The starting design was a 63-residue helical minibinder against pyridoxamine 5'-phosphate oxidase from Sharpea. All structures and changes in binding described here were computed, not measured.

Target sequence: MEWMAAEVTNLEGLFEIFKVCDTLHLAINNGQYPYVVPLSYGVECVDDHIVLYFHGTSEGMKDELLKKNPHVTCSVDIVYEYNERPGENISCSYASAIGEGEVCRLDRQDYEYAMDLIQTHYGFEGLYYDEAMLESMIFYKIVLNNVSGRTHIKKPEEVML

Starting binder: MTIQAKVRVAERIVEENPGAELSKPAKAALEKGDNKMVKLLYPQFWQEFGDLVKKLEEEEAKR

Folding the sequences together gives this model.
């Protein structure tokens, strides 16, 4: 057994998964087929919940669908590396998390806070934005529920003496 | 928290739990200076050693 797999259910551990990932996959109800969109996001842990932030425009398909049904599933993942499993097939070292929530459109007073969290997530601070830029956007948040996570890590090979 | 602070936390966890299954990949990552792997292991540090991680991170925040 060269691999360690673990469920992550601890709130802080789940928060670490969201902090290390880079793309939020938002699954939105669309009736016939689910609508899935990749997004940049910001994340914080507040009042014992993981909270996600993202933005879009009023002309986007996700805004129309979210007005009809704000309940979504979210997933994030990151792959460290792919490896052959001796005598089996390919596998990878990764972390992932899945959560559920309702998407809320933010009021204008919260736009700078959300934008700053998104920038911080990708390692930026103080990137310029002005009132016209912010007003062309719609910002959203999701308070996550039923969050679960998983890690899959390749174990080091032992050195025989 | 900076990656260097997380590295120091990981070092302490391994020192205090040398027989733990998690300590094997953690030690290997630390010896190689593999900060990406340290970040990948950090959710498991919280899951298995959450009280210790909390304590050590509070100590790091005071530095």
């Amino acid at each position: 057994m060269e691999w360690m797999a673990a469920e992550v259910t601890n709130l802080e551990g789940l928060f670490e998964i969201f902090k290390v990932c880079d793309t939020l996959h938002l699954a939105i109800n669309n009736g016939q087929y689910p609508y899935v969109v990749p997004l940049s996001y910001g994340v914080e842990c507040v009042d014992d919940h993981i909270v996600l932030y993202f933005h879009g425009t009023s002309e986007g398909m996700k805004d129309e669908l979210l007005k009809k049904n704000p309940h979504v599933t979210c997933s994030v993942d990151i792959v460290y590396e792919y490896n052959e499993r001796p005598g089996e097939n390919i596998s990878c070292s990764y972390a992932s998390a899945i959560g559920e929530g309702e998407v809320c459109r933010l009021d204008r007073q919260d736009y700078e806070y959300a934008m700053d969290l998104i920038q911080t997530h990708y390692g930026f601070e103080g990137l310029y934005y002005d009132e016209a830029m912010l007003e062309s956007m719609i910002f959203y948040k999701i308070v996550l529920n039923n969050v679960s996570g998983r890690t899959h890590i390749k174990k080091p090979e032992e050195v025989m003496l | 928290m900076t990656i260097q602070a997380k590295v120091r936390v990981a070092e302490r966890i391994v020192e205090e739990n040398p027989g733990a299954e998690l300590s094997k990949p953690a030690k290997a990552a630390l010896e190689k200076g593999d900060n990406k792997m340290v970040k990948l292991l950090y959710p498991q540090f919280w899951q298995e050693f959450g009280d210790l991680v909390k304590k050590l991170e509070e100590e790091e925040a005071k530095r």

Helix 3 of the binder supplied most of the interface. Its Lys36, Met37, Leu40 and Leu41 gathered around target Tyr80 and Ile153, while Tyr42, Pro43 and Trp46 lay against the target helix bearing Glu16. Binder Gln44 and Gln47 added hydrogen bonds. Helix 2 sat beside target Met4 and Pro156, and salt bridges joined binder Lys6 and Glu21 to target Glu16 and Lys155, respectively.

Each mutant was built on and compared with the reference, the best design up to that point. Swaps were carried forward only if the mutant outranked it.

## Mutant 1: p.Asp34Pro

Binder Asp34, in the loop before helix 3, hydrogen-bonded to target Tyr80. As predicted here, p.Asp34Pro was a large loss for binding. The mutant could not be placed reliably on the target. Proline cannot supply that hydrogen bond, and its ring may also have distorted the loop.

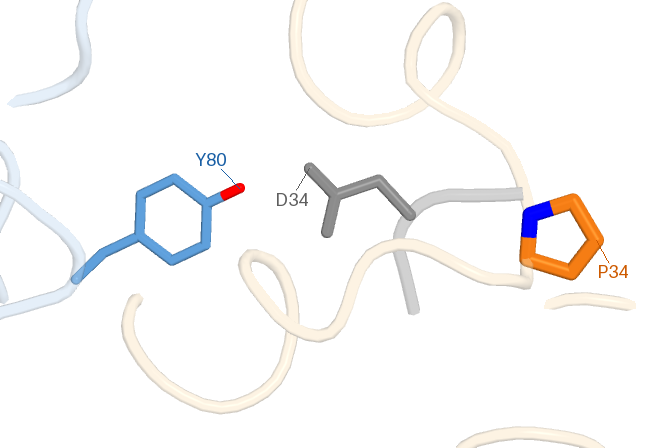
The p.Asp34Pro swap overlaid on the reference pose near target Tyr80, with the old side chain gray, the new one orange and the target blue. In every panel, a dashed line is a polar contact in that particular model; the text counts only contacts that most of the models share.

## Mutant 2: p.Leu22Glu

Leu22, in binder helix 2, only grazed target Met4. Introduced into the binder, p.Leu22Glu severely compromised predicted affinity. No dependable binding mode emerged. So light a contact hardly explains the result, and the charge may instead have upset the binder's own packing.

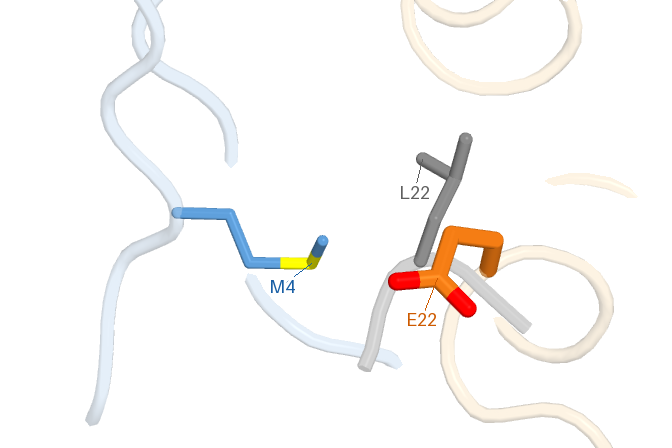
The p.Leu22Glu swap beside target Met4.

## Mutant 3: p.Gln44Asp

Binder Gln44 rested against target Met4, Ala6 and Thr151 and hydrogen-bonded to the threonine. Following p.Gln44Asp, the modeled complex showed greatly impaired binding, and its arrangement became uncertain. Aspartate is shorter and normally cannot donate a side-chain hydrogen bond, so it probably left an unpaired charge against these target strands.

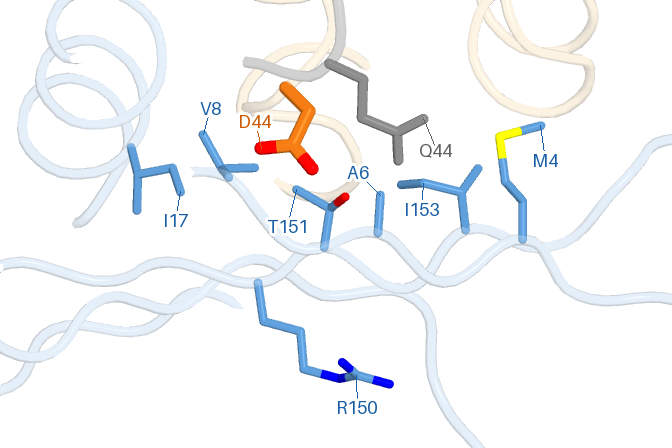
The p.Gln44Asp swap overlaid on the reference pose near target Met4, Ala6 and Thr151.

## Mutant 4: p.Pro25Leu

Pro25, in binder helix 2, touched target Met4 and Pro156. The prediction for p.Pro25Leu came to a large improvement, and this mutant became the reference.

Leu25 kept target Met4 and reached Val159. Binder Lys32 gained a salt bridge to target Glu158 and binder Asp34 settled against target Tyr80, although binder Ala28 left target Pro156. Leucine's longer nonpolar side chain probably spanned this patch better, and removing proline may also have eased the helix.

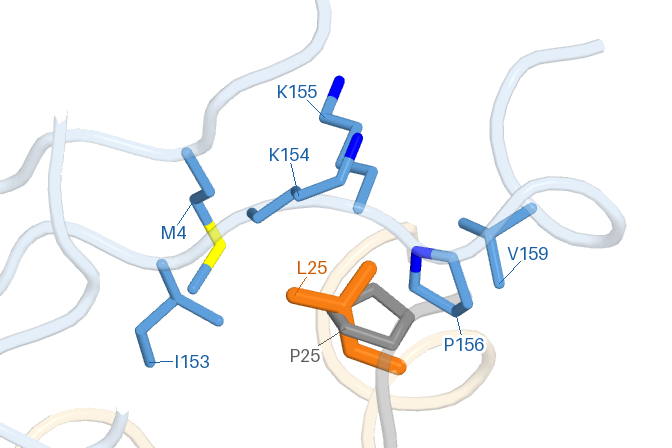
The p.Pro25Leu swap among target Met4, Lys155, Pro156 and Val159.

## Mutant 5: p.Pro43Glu

Pro43, in binder helix 3, nestled among target Val8, Gly13, Glu16 and Ile17. When modeled, p.Pro43Glu appeared to impair binding severely. The mutant found no convincing position. Glutamate likely fitted poorly in this close, largely nonpolar site, where target Glu16 could also have repelled it.

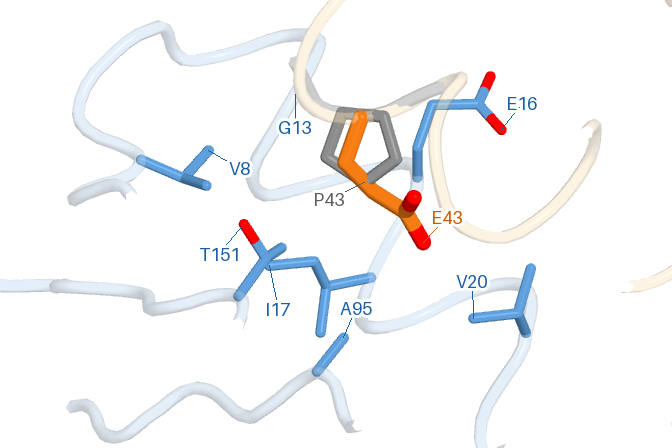
The p.Pro43Glu swap among target Val8, Gly13, Glu16 and Ile17.

## Mutant 6: p.Leu40Tyr

Binder Leu40 lay against target Tyr80, Tyr94, Ala95 and Ile153. Judged by the prediction, p.Leu40Tyr was a loss for binding.

The tyrosine touched only target Tyr80, with which it also formed a backbone hydrogen bond. Binder Asp34 and Lys36 both lost hold of that residue, and new contacts elsewhere, including binder Lys39 on target Val20, did not compensate. The ring was probably too bulky to sit where leucine had.

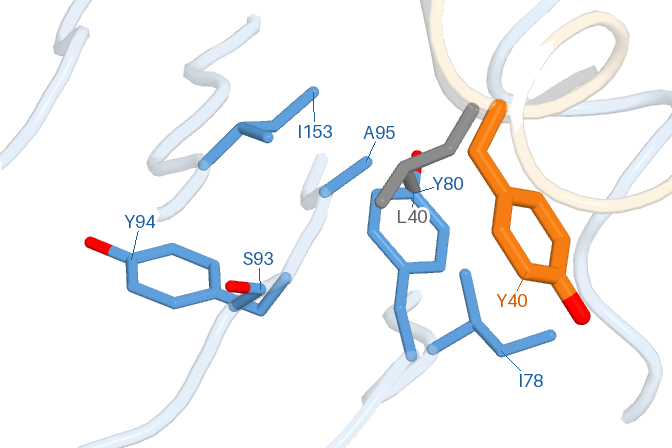
The p.Leu40Tyr swap near target Tyr80, Tyr94, Ala95 and Ile153.

## Mutant 7: p.Lys36Met/p.Gly50Pro

Binder Lys36 leaned on target Tyr80, while Gly50, in binder helix 4, had no consistent target contact. Introduced together, p.Lys36Met/p.Gly50Pro improved predicted affinity, and both swaps joined Leu25 in the reference.

Met36 covered target Val20 and Ile78 as well as Tyr80, whereas Pro50 merely brushed target Asn10. Binder Lys39 picked up target Val20, and binder Trp46 lost target Glu16. Methionine plausibly suited the nonpolar patch and proline may have stiffened the backbone, but neither swap was tested alone, so the credit cannot be divided.

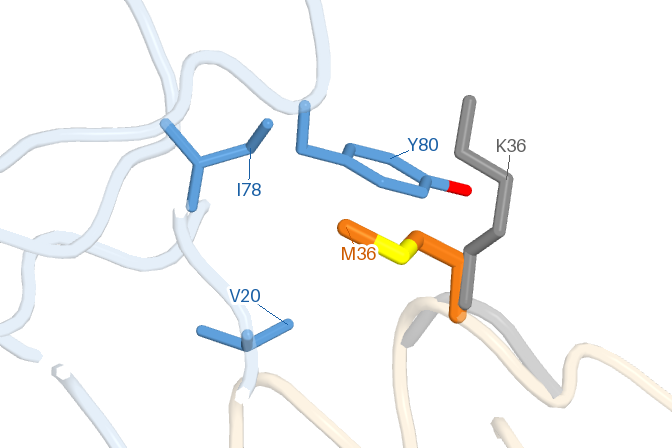
The p.Lys36Met swap beside target Val20, Ile78 and Tyr80.

## Mutant 8: p.Leu41Ala

Leu41, in binder helix 3, pressed against target Ile153. The computed verdict on p.Leu41Ala was a setback. Alanine scarcely reached the isoleucine, suggesting that leucine's nonpolar bulk had been useful. Binder Leu25 also lost target Val159, and binder Gln44 traded a hydrogen bond to the target Glu7 backbone for contact with Ala6.

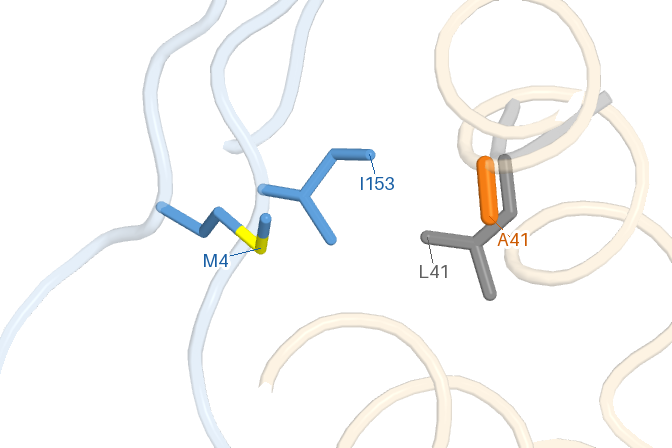
The p.Leu41Ala swap near target Met4 and Ile153.

## Mutant 9: p.Met37Phe/p.Leu40Ala

Binder Met37 and Leu40 each touched both target Tyr80 and Ile153. Modeled together, p.Met37Phe/p.Leu40Ala appeared to weaken binding greatly.

Phe37 met target Ile153 and Pro156, while Ala40 retained only target Tyr80. Binder Asp34 parted from target Tyr80, and binder Lys24 from target Val159. Neither new side chain bridged the tyrosine and isoleucine, which may explain the decline, although either swap could have been responsible.

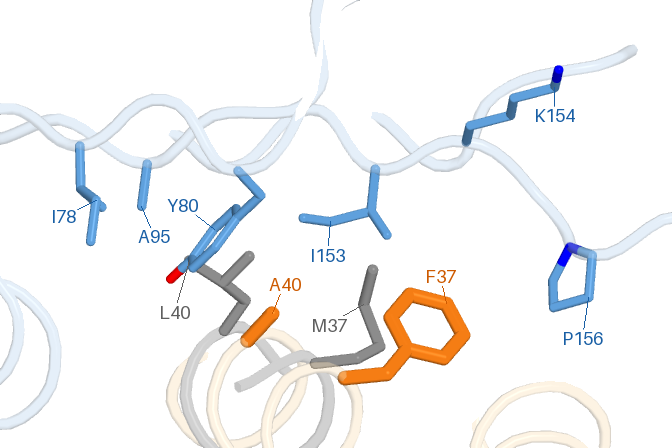
The p.Met37Phe/p.Leu40Ala swaps near target Tyr80, Ile153 and Pro156.

## Mutant 10: p.Gln47Phe

Binder Gln47 lay on target Val8 and hydrogen-bonded to the Thr9 side chain and the backbone of Thr9 and Asn10. By the model's account, p.Gln47Phe was a major loss for binding. The ring only skimmed target Glu7, Thr9 and Asn10, and binder Gln44 lost its bond to the target Glu7 backbone. This target loop probably needed a polar partner, which phenylalanine could not provide.

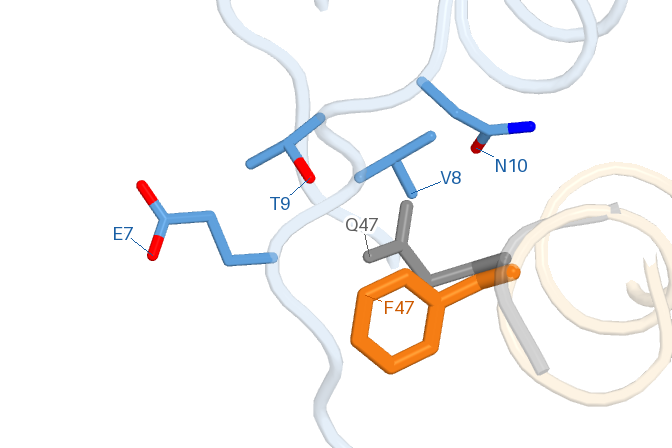
The p.Gln47Phe swap alongside target Glu7, Val8, Thr9 and Asn10.

## Mutant 11: p.Leu40Tyr

In the reference that now carried Met36 and Pro50, binder Leu40 contacted target Tyr80 and Ile153. Introduced into this background, p.Leu40Tyr sharply reduced predicted affinity. The tyrosine again kept only target Tyr80, which binder Asp34 again released, and binder Lys24 lost target Val159. The changed surroundings apparently made no room for the ring.

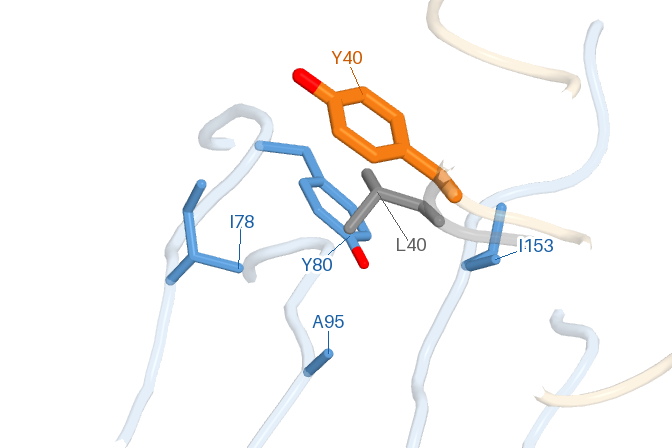
The p.Leu40Tyr swap near target Ile78, Tyr80, Ala95 and Ile153.

## Mutant 12: p.Leu40His

The same binder leucine, spanning target Tyr80 and Ile153, was replaced with a ring smaller than tyrosine's. Following p.Leu40His, the complex showed much poorer predicted binding.

Histidine held target Tyr80 but not Ile153. Binder Asp34 lost its hydrogen bond, and binder Leu22 and Lys24 came away from target Met4 and Val159, respectively. Tyrosine, alanine and histidine had all missed target Ile153, suggesting that the site favored leucine's particular size and aliphatic shape.

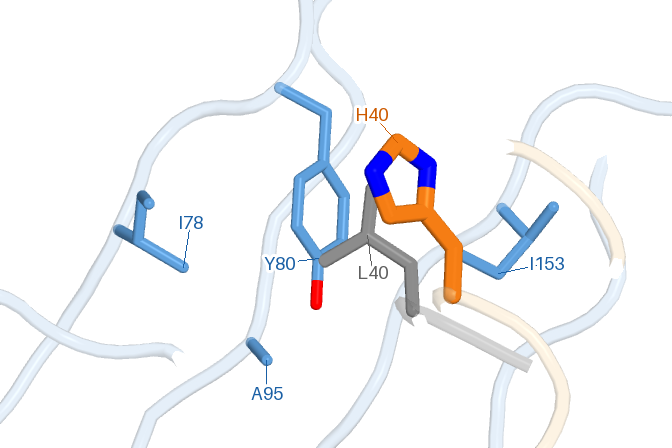
The p.Leu40His swap near target Ile78, Tyr80, Ala95 and Ile153.

## Mutant 13: p.Leu25Glu

Binder Leu25 sat against target Met4, Lys155 and Val159. In sum, p.Leu25Glu was a large predicted setback. Glutamate kept target Met4 and Lys155 but met Pro156 instead of Val159, which binder Lys24 also lost. It formed no salt bridge with the target lysine, so there was probably little to offset placing a charge on a nonpolar patch.

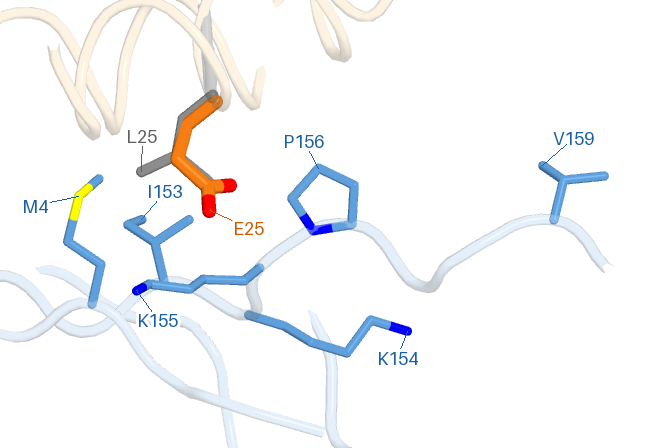
The p.Leu25Glu swap among target Met4, Lys155, Pro156 and Val159.

## Mutant 14: p.Leu25Val

Here valine replaced the binder leucine that touched target Met4, Lys155 and Val159. In the model, p.Leu25Val appeared to impair binding heavily, and no trustworthy complex resulted. Nonpolar character alone seemed insufficient: valine is shorter than leucine, and its branching next to the backbone is less suited to a helix.

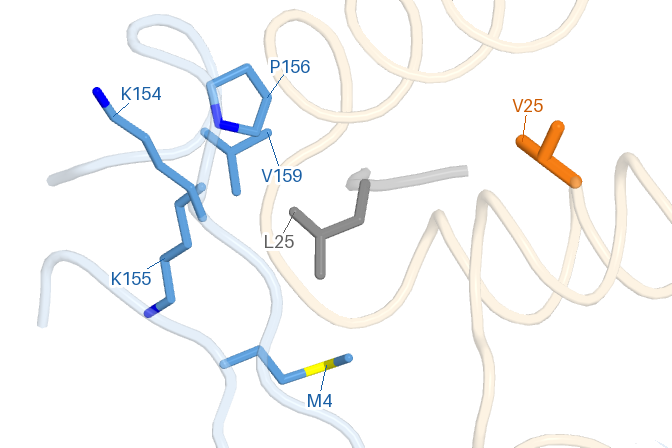
The p.Leu25Val swap overlaid on the reference pose near target Met4, Lys155 and Val159.

## Mutant 15: p.Lys24Met/p.Met37Phe

Binder Lys24, in helix 2, rested on target Val159, and binder Met37 on target Tyr80 and Ile153. As computed, p.Lys24Met/p.Met37Phe was a heavy loss for binding. The binder's placement was too uncertain to assign contacts. Both mutants containing Phe37 had fared badly, hinting that a rigid ring fitted less well than flexible methionine, but each carried a second swap.

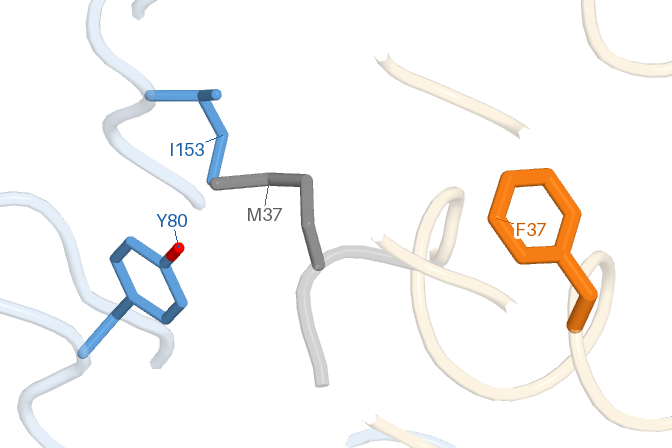
The p.Met37Phe swap overlaid on the reference pose near target Tyr80 and Ile153.

## Mutant 16: p.Pro50Asp

Binder Pro50 made only glancing contact with target Asn10. Once introduced, p.Pro50Asp gave a far lower expected affinity, with no well-defined docking position. That faint contact explains little. Proline may have helped shape the binder's backbone, or aspartate may have been repelled by nearby target Glu12.

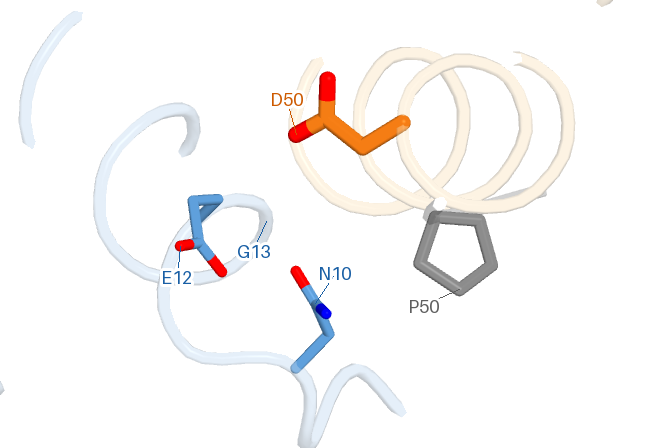
The p.Pro50Asp swap overlaid on the reference pose near target Asn10, Glu12 and Gly13.

## Mutant 17: p.Leu25Ile/p.Tyr42Trp

Binder Leu25 contacted target Met4, Lys155 and Val159, and binder Tyr42 lay on target Glu16. After p.Leu25Ile/p.Tyr42Trp, the modeled complex showed impaired binding.

Ile25 kept target Met4 and Val159 but exchanged Lys155 for Pro156, while Trp42 stayed on target Glu16. Binder Lys39 lost target Val20, and binder Gln44 its bond to the target Glu7 backbone. Either isoleucine's branching or tryptophan's bulk could have shifted the fit.

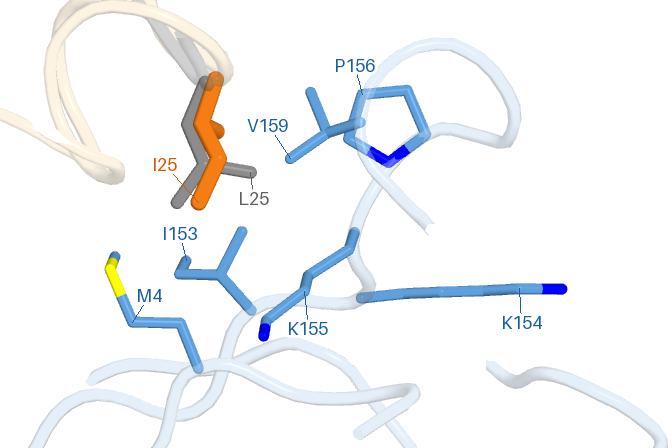
The p.Leu25Ile swap among target Met4, Lys155, Pro156 and Val159.

## Mutant 18: p.Glu21Asp/p.Leu22Ile

Binder Glu21 lay along target Lys155 in a salt bridge, and binder Leu22 touched target Met4. The prediction for p.Glu21Asp/p.Leu22Ile amounted to a severe setback, leaving the binding geometry unresolved. The shorter acid may have fallen short of the lysine, or isoleucine may have disturbed helix 2. The two effects were not separated.

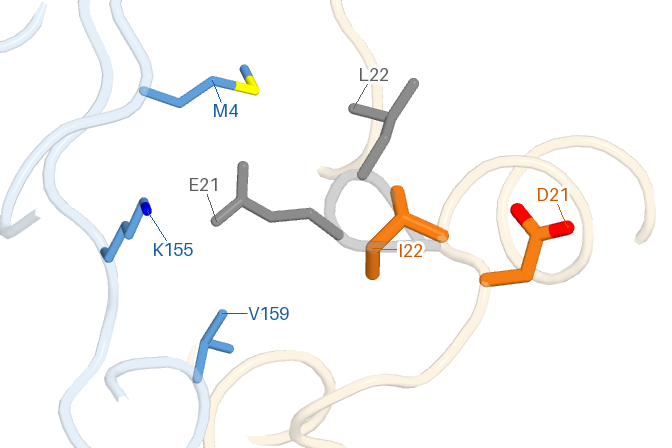
The p.Glu21Asp/p.Leu22Ile swaps overlaid on the reference pose near target Met4, Lys155 and Val159.

## The resulting design and the target's preferences

The best design was mutant 7, which carried p.Pro25Leu/p.Lys36Met/p.Gly50Pro. It ranked far above the start in predicted binding, and its interface was modeled with confidence.

Final binder: MTIQAKVRVAERIVEENPGAELSKLAKAALEKGDNMMVKLLYPQFWQEFPDLVKKLEEEEAKR

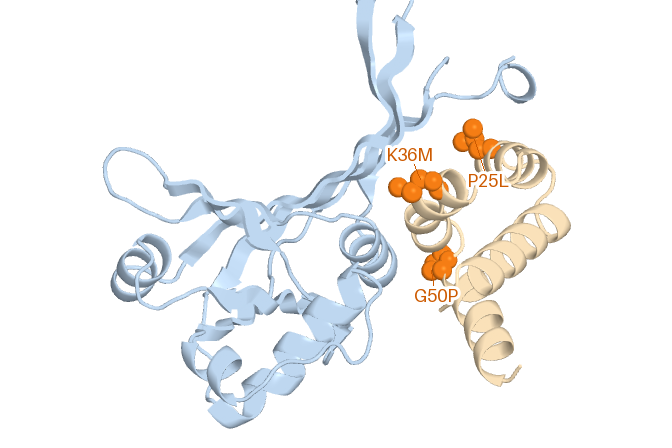
The whole final complex, with the target pale blue, the binder pale orange and the side chains changed by p.Pro25Leu/p.Lys36Met/p.Gly50Pro as orange spheres.

The predictions favored nonpolar, nonaromatic side chains at two target patches. Binder Leu25 served the one around target Met4 and Val159, while binder Met36, Met37, Leu40 and Leu41 covered the one formed by target Val20, Ile78, Tyr80 and Ile153. Compact binder Pro43 suited the site by target Gly13. Support for introducing binder Met36 and Pro50 came only as a pair, although replacing Pro50 with aspartate was costly.

The predictions also favored keeping the binder's hydrogen-bonding groups: Asp34 for target Tyr80, Gln44 for target Thr151 and the Glu7 backbone, and Gln47 for target Thr9 and Asn10. The salt bridge from binder Glu21 to target Lys155 was retained but never tested alone.

On the binder, they disfavored acids at positions 22, 25, 43, 44 and 50, tyrosine or histidine at 40, phenylalanine at 47, proline at 34, and shorter side chains at 25 and 41. Even leucine to valine was poorly tolerated at position 25, so reach and shape appeared to matter alongside hydrophobicity.